# Mutating a nanobody against a glyoxalase family protein

This site on a glyoxalase family protein from Actinomycetota posed a problem of mixed chemistry. Acidic and basic side chains lay among exposed loop backbone and small nonpolar patches, and a binder had to make up for stripping water from the polar groups it covered.

Target sequence: MNDSGSSRSTVQGPPEDGLDINIDTDTAVALPPAPASGVGCRFPGRSAPGGATATLASMVFLQLTTIIVDDYDEAIHFFTHALGFELVEDSPAQSNDGRPKRWVVVRPPDAETGILLARADGDRQVSAIGDQHAGRVGFFLQVEDFESRYAHMRDAGVEFLTDPRTETYGRFVVFRDIAGNRWDLIEPVSPA

Starting nanobody (VHH): EVQLVESGGGLVQPGGSLRLSCVGSGRTSSIYYTGWYRQAPGQEPEFLARIRSGGKTLYADSVKGRFTISRDLAKSTVYLQMDYLKPEDTAVYYCNARDDLSGELAWGQGTQVTVSS

All structures and effects on binding were computed, and none was tested experimentally. Numbering runs sequentially along each chain and follows no antibody scheme. Every mutation was made in the nanobody and compared with the working design, the best up to that point.

## 1. R52→Q

R52, in CDR2 of the starting nanobody, hydrogen-bonded to the backbone of target A179. With glutamine there, predicted affinity increased, and this became the working design.

Q52 only grazed target I129, G130, A179 and G180. The pose shifted, costing hydrogen bonds from binder Y32 and S62 to target R176 and D123. These contacts did not explain the gain.

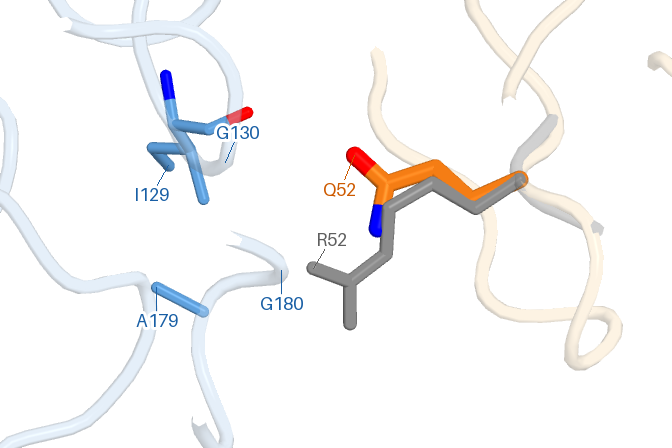
R52→Q near target I129, G130, A179 and G180, with the old side chain in gray (overlaid on the new pose), the new one in orange and target residues in blue. The close-ups each come from a single predicted structure, whose polar contacts are dashed; only those that persist from model to model count as bonds in the text.

## 2. S53→D/Y59→T/L105→N

In CDR2, S53 lightly touched target E159 and R176, and Y59 brushed target V126. L105 in CDR3 had no lasting partner. The predicted effect was strongly negative, and the mutations were dropped.

The nanobody could not be placed reliably, so none of the three could be singled out.

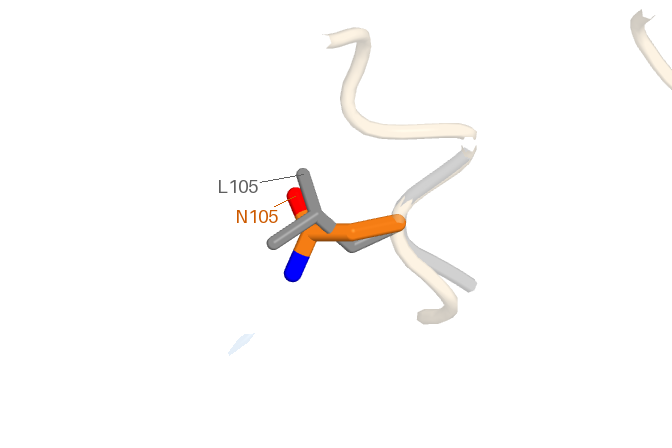
L105→N overlaid on the earlier pose, with no target residue close enough to draw.

## 3. S53→G

Here S53, at the fringe of target E159 and R176, was mutated alone. The change was expected to reduce affinity and was not kept.

G53 had no steady contact, although binder W107 met target P14 in the shifted pose. Glycine may have loosened CDR2 as well as removing a useful hydroxyl.

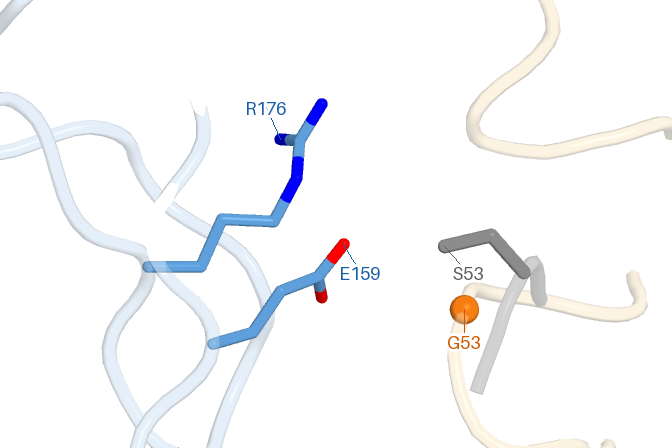
S53→G beside target E159 and R176.

## 4. R50→H

R50 in CDR2 hydrogen-bonded to the backbone of target S127 and I129. Histidine was expected to hurt badly, so arginine stayed.

No dependable pose emerged. Shorter and mostly uncharged, histidine probably could not serve those backbone carbonyls as arginine had.

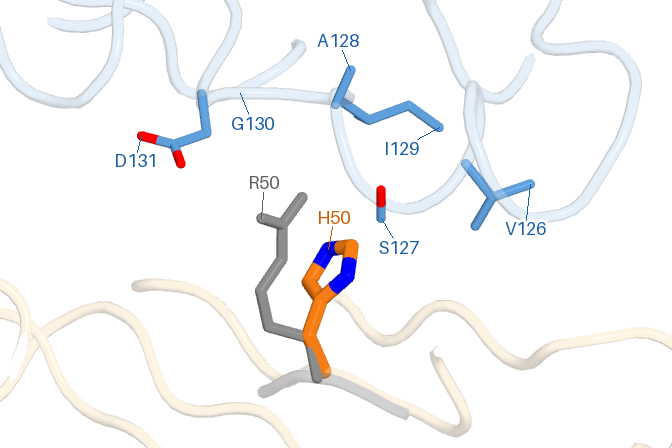
R50→H overlaid on the earlier pose, beside target V126 through D131.

## 5. R50→G

This mutation removed the side chain that reached the backbone of target S127 and I129. Predicted affinity decreased sharply, and the working design stood.

The placement was again uncertain, consistent with a need for a long hydrogen-bond donor here.

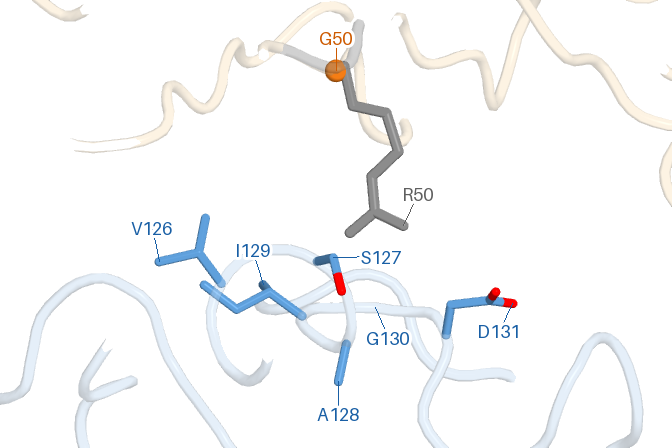
R50→G overlaid on the earlier pose, next to target V126 through D131.

## 6. Y59→H/L101→Y/G103→V

Y59 skimmed target V126. In CDR3, L101 had no regular contact and G103 lay lightly against target A134 and G135. The modelled interaction got much weaker, and the set was discarded.

Without a trustworthy pose, the cause remained open. Valine could have crowded the target loop or restricted CDR3, but it was not tested alone.

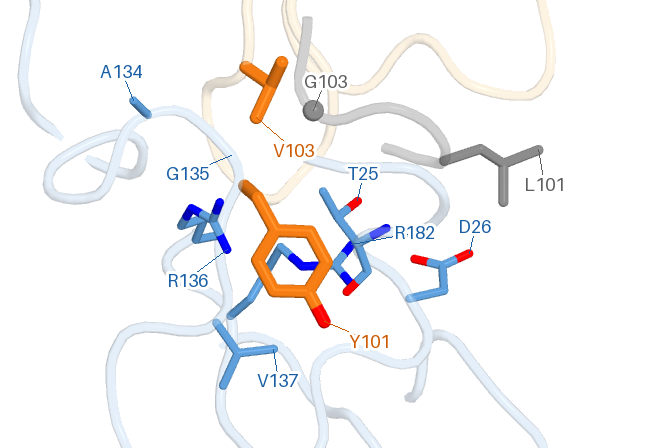
L101→Y and G103→V overlaid on the earlier pose, near target A134 through V137 and R182.

## 7. Y33→F

Y33 in CDR1 both packed against and hydrogen-bonded to target D131. Removing its hydroxyl was expected to enhance affinity, and F33 entered the working design.

The ring still rested on D131 in a shifted pose. The hydrogen bond was apparently dispensable, perhaps because it had not repaid the cost of desolvating the hydroxyl.

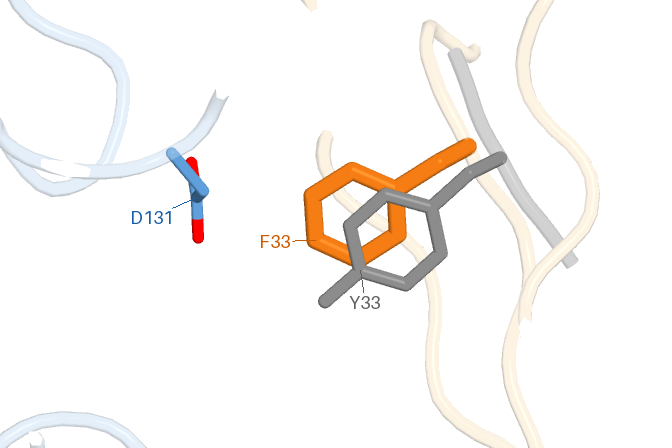
Y33→F against target D131.

## 8. Y32→F/R50→K

Y32 in CDR1 lay against target R176 and G180 and hydrogen-bonded to the G180 backbone. R50 packed on target S127 and bonded to the backbone there and at I129. The modelled interaction got stronger, and both mutations were carried forward.

F32 kept the packing without the hydrogen bond, while binder F47 gained contact with target D123. K50 lost the packing on S127 but preserved the backbone bonds, suggesting that lysine had the reach and charge that histidine and glycine lacked. Neither mutation could be credited separately.

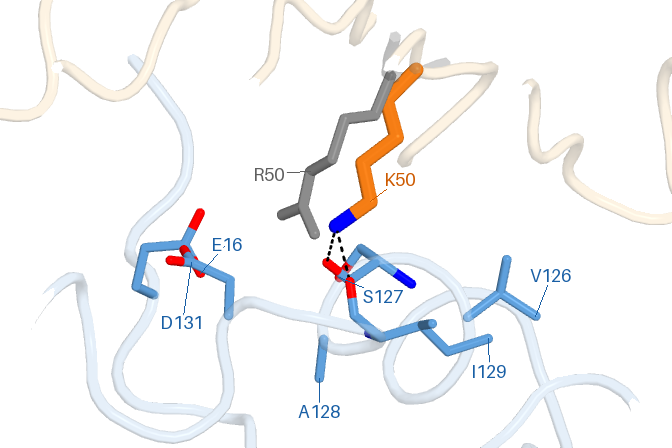
R50→K beside target S127, I129 and D131.

## 9. F32→A/L58→F/D99→L

F32 rested on target R176 and G180, L58 in CDR2 packed against target D70 and I129, and D99 in CDR3 had no persistent partner. Together the mutations were expected to help, and they joined the working design.

A32 only brushed R176, but F58 extended its packing to target V126, and the L99 backbone hydrogen-bonded to target R182. As the pose shifted, binder K56 gained a salt bridge to target E74. Target D123 lost both its packing with binder F47 and its like-charge neighbor, binder E46. Wider nonpolar coverage and better charge pairing may both have contributed.

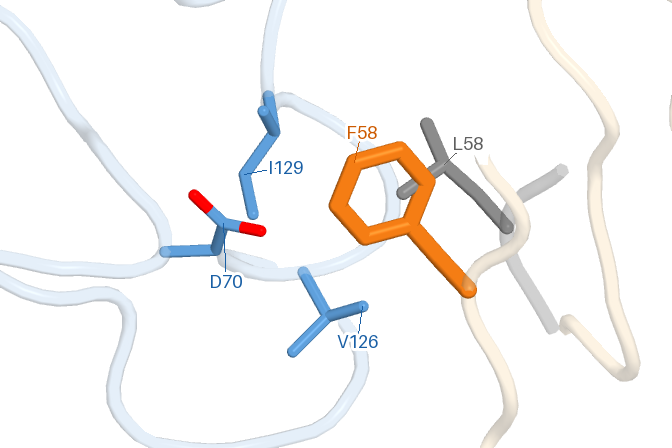
L58→F among target D70, V126 and I129.

## 10. F33→K/F58→E/D100→W

F33 packed on target D131, and F58 on target D70, V126 and I129. D100 in CDR3 lay against target L161, formed salt bridges with target R176 and R182, and bonded to R182 through its backbone. Predicted affinity fell steeply, and all three original residues stayed.

No convincing pose was found. Tryptophan could not replace the salt bridges, and glutamate would have brought negative charge near target D70, though neither effect was isolated.

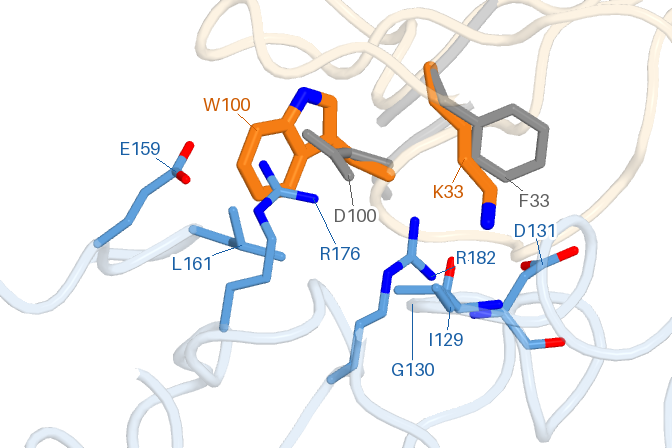
D100→W and F33→K overlaid on the earlier pose, near target D131, L161, R176 and R182.

## 11. S53→D/Y59→W/G103→R

S53 now hydrogen-bonded to target R176. Y59 grazed target V126, and G103 grazed target A134, G135 and R182. The combination was expected to reduce affinity greatly and was set aside.

D53 formed a salt bridge with R176 but sat close to target E159. R103 packed on target G135 and R136, bringing two arginines together, while W59 made only glancing contacts. The pose moved, and binder W107 left target P14. Like-charge repulsion may have outweighed the new salt bridge.

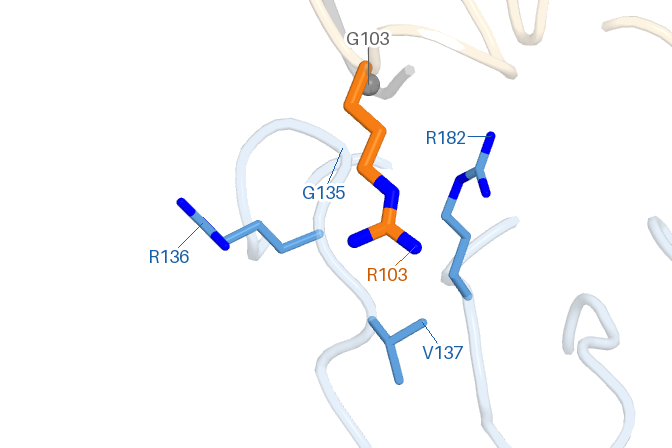
G103→R beside target G135, R136, V137 and R182.

## 12. F58→G

The F58 ring covered target D70, V126 and I129. Without it the modelled interaction got weaker, so phenylalanine was retained.

G58 scarcely reached V126, and the shifted pose separated binder W107 from target P14. This patch seemed to need a substantial nonpolar side chain.

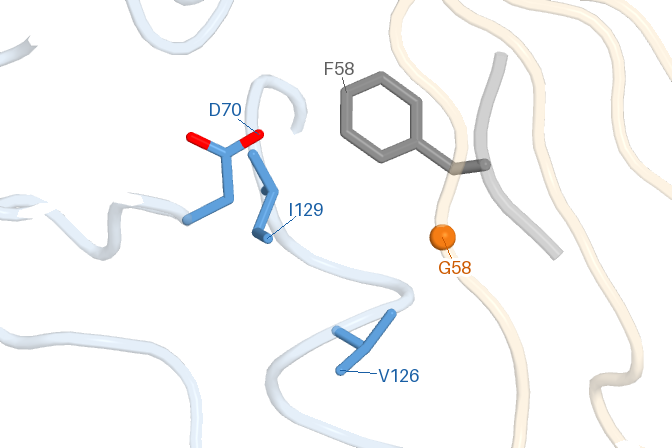
F58→G facing target D70, V126 and I129.

## 13. L99→I/L101→I

L99 bonded to target R182 through its backbone, and L101 touched that residue only faintly. Predicted affinity was essentially unchanged, and the leucines stayed.

In the altered pose, both isoleucines merely brushed R182. Losing the backbone bond apparently cost little.

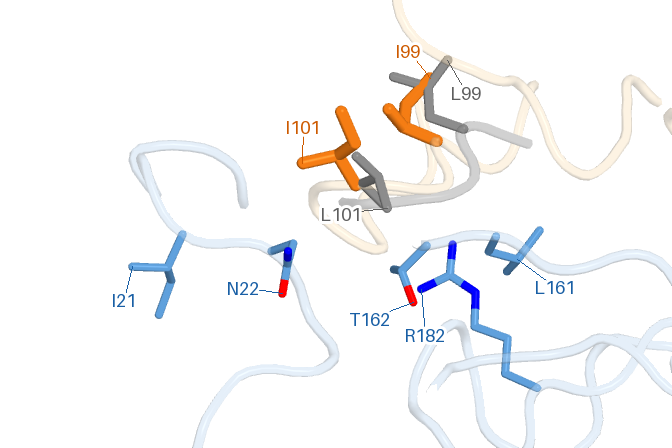
L99→I and L101→I near target L161, T162 and R182.

## 14. E104→Y

E104 in CDR3 made no sustained contact with the target. The predicted effect was about neutral, and tyrosine was not adopted.

Y104 found no partner either. The pose shifted, and target R182 lost its hydrogen bond to binder L99 and its salt bridge to binder D100, while W107 left target P14. The contacts did not show why these losses were tolerated.

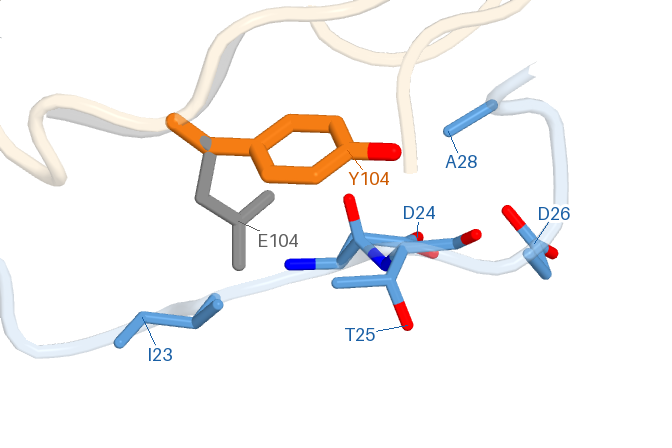
E104→Y near target I23 through D26, with the old binder overlaid on the new pose.

## 15. R98→Q

R98 in CDR3 formed a salt bridge with target D131, hydrogen-bonded to the backbone of target A134, and packed along A134 and G135. Glutamine was expected to hurt, and arginine remained.

Q98 hydrogen-bonded to target D131 and R182 but lost the salt bridge and the hold on A134 and G135, a likely reason for the decline. The shifted pose also brought binder D100 near the acidic target E159 and took W107 off target P14.

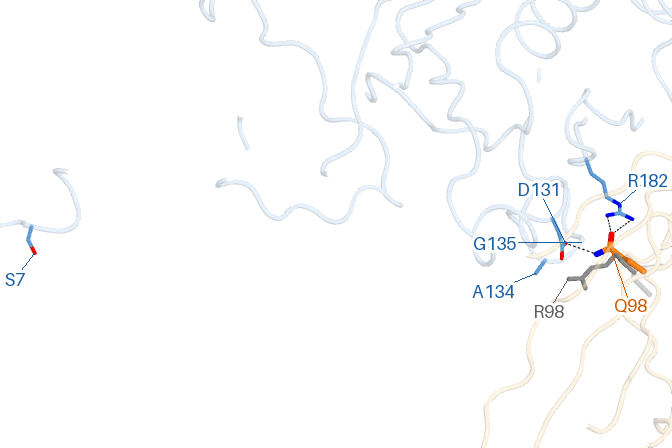
R98→Q among target D131, A134, G135 and R182.

## 16. S53→K/R98→K

S53 hydrogen-bonded to target R176, while R98 linked target D131 to the A134–G135 loop. The predicted effect was strongly negative, and the pair was rejected.

K53 placed positive charge beside R176. K98 kept the D131 salt bridge but, like glutamine, lost the A134 and G135 contacts. In the new pose, binder L101 packed on target L161 and T162, while binder D100 lost its salt bridge to target R182. Either lysine could have been responsible.

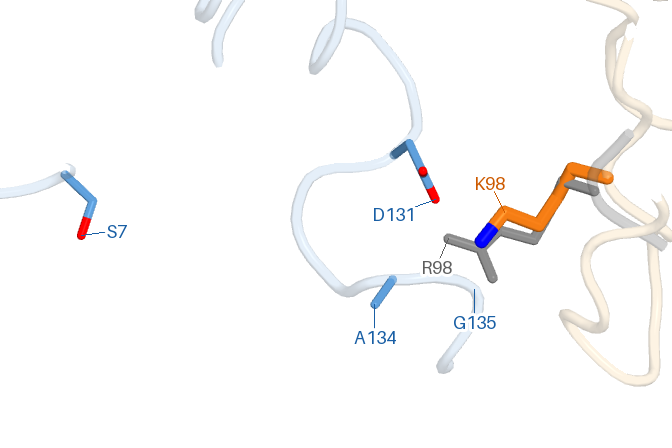
R98→K near target D131, A134 and G135.

## What the predictions favored

Design 9 was the best overall, with a confidently modelled interface and a predicted interaction much stronger than the starting one. It carried Y32→A/Y33→F/R50→K/R52→Q/L58→F/D99→L.

Final nanobody: EVQLVESGGGLVQPGGSLRLSCVGSGRTSSIAFTGWYRQAPGQEPEFLAKIQSGGKTFYADSVKGRFTISRDLAKSTVYLQMDYLKPEDTAVYYCNARLDLSGELAWGQGTQVTVSS

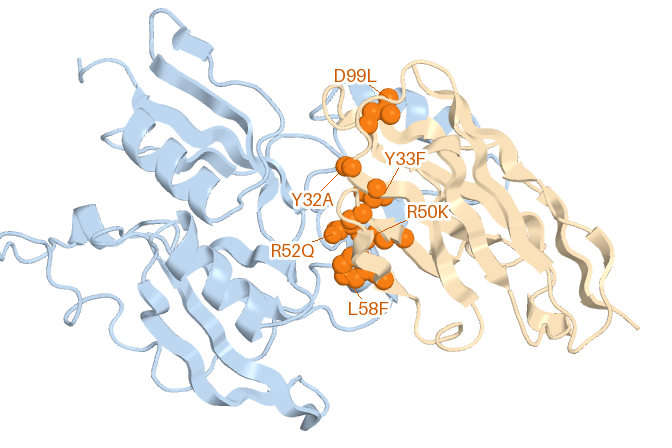
The final complex, with the target in pale blue, the binder in pale orange and side chains that differ from the start as orange spheres.

The predictions favored a long, positive donor at binder position 50, lysine or arginine, for the backbone of target S127 and I129. At 98 they favored arginine, which engaged both target D131 and the A134–G135 loop. Binder K56 paired with target D70 and E74, and binder D100 with target R176 and R182, although neither was mutated alone.

Nonpolar packing came from binder F58 over target V126 and I129, F33 against target D131, and framework F47 on target V126 and S127. Neutral polar side chains suited positions 52 and 53, where Q52 bonded to the backbone of target A179 and S53 to target R176 in the final model.

The models argued against glycine at 50, 53 or 58, histidine at 50 and glutamine at 98. Less certainly, since these came only in combinations, they disfavored either charge at 53, between target E159 and R176, and arginine at 103, beside target R136.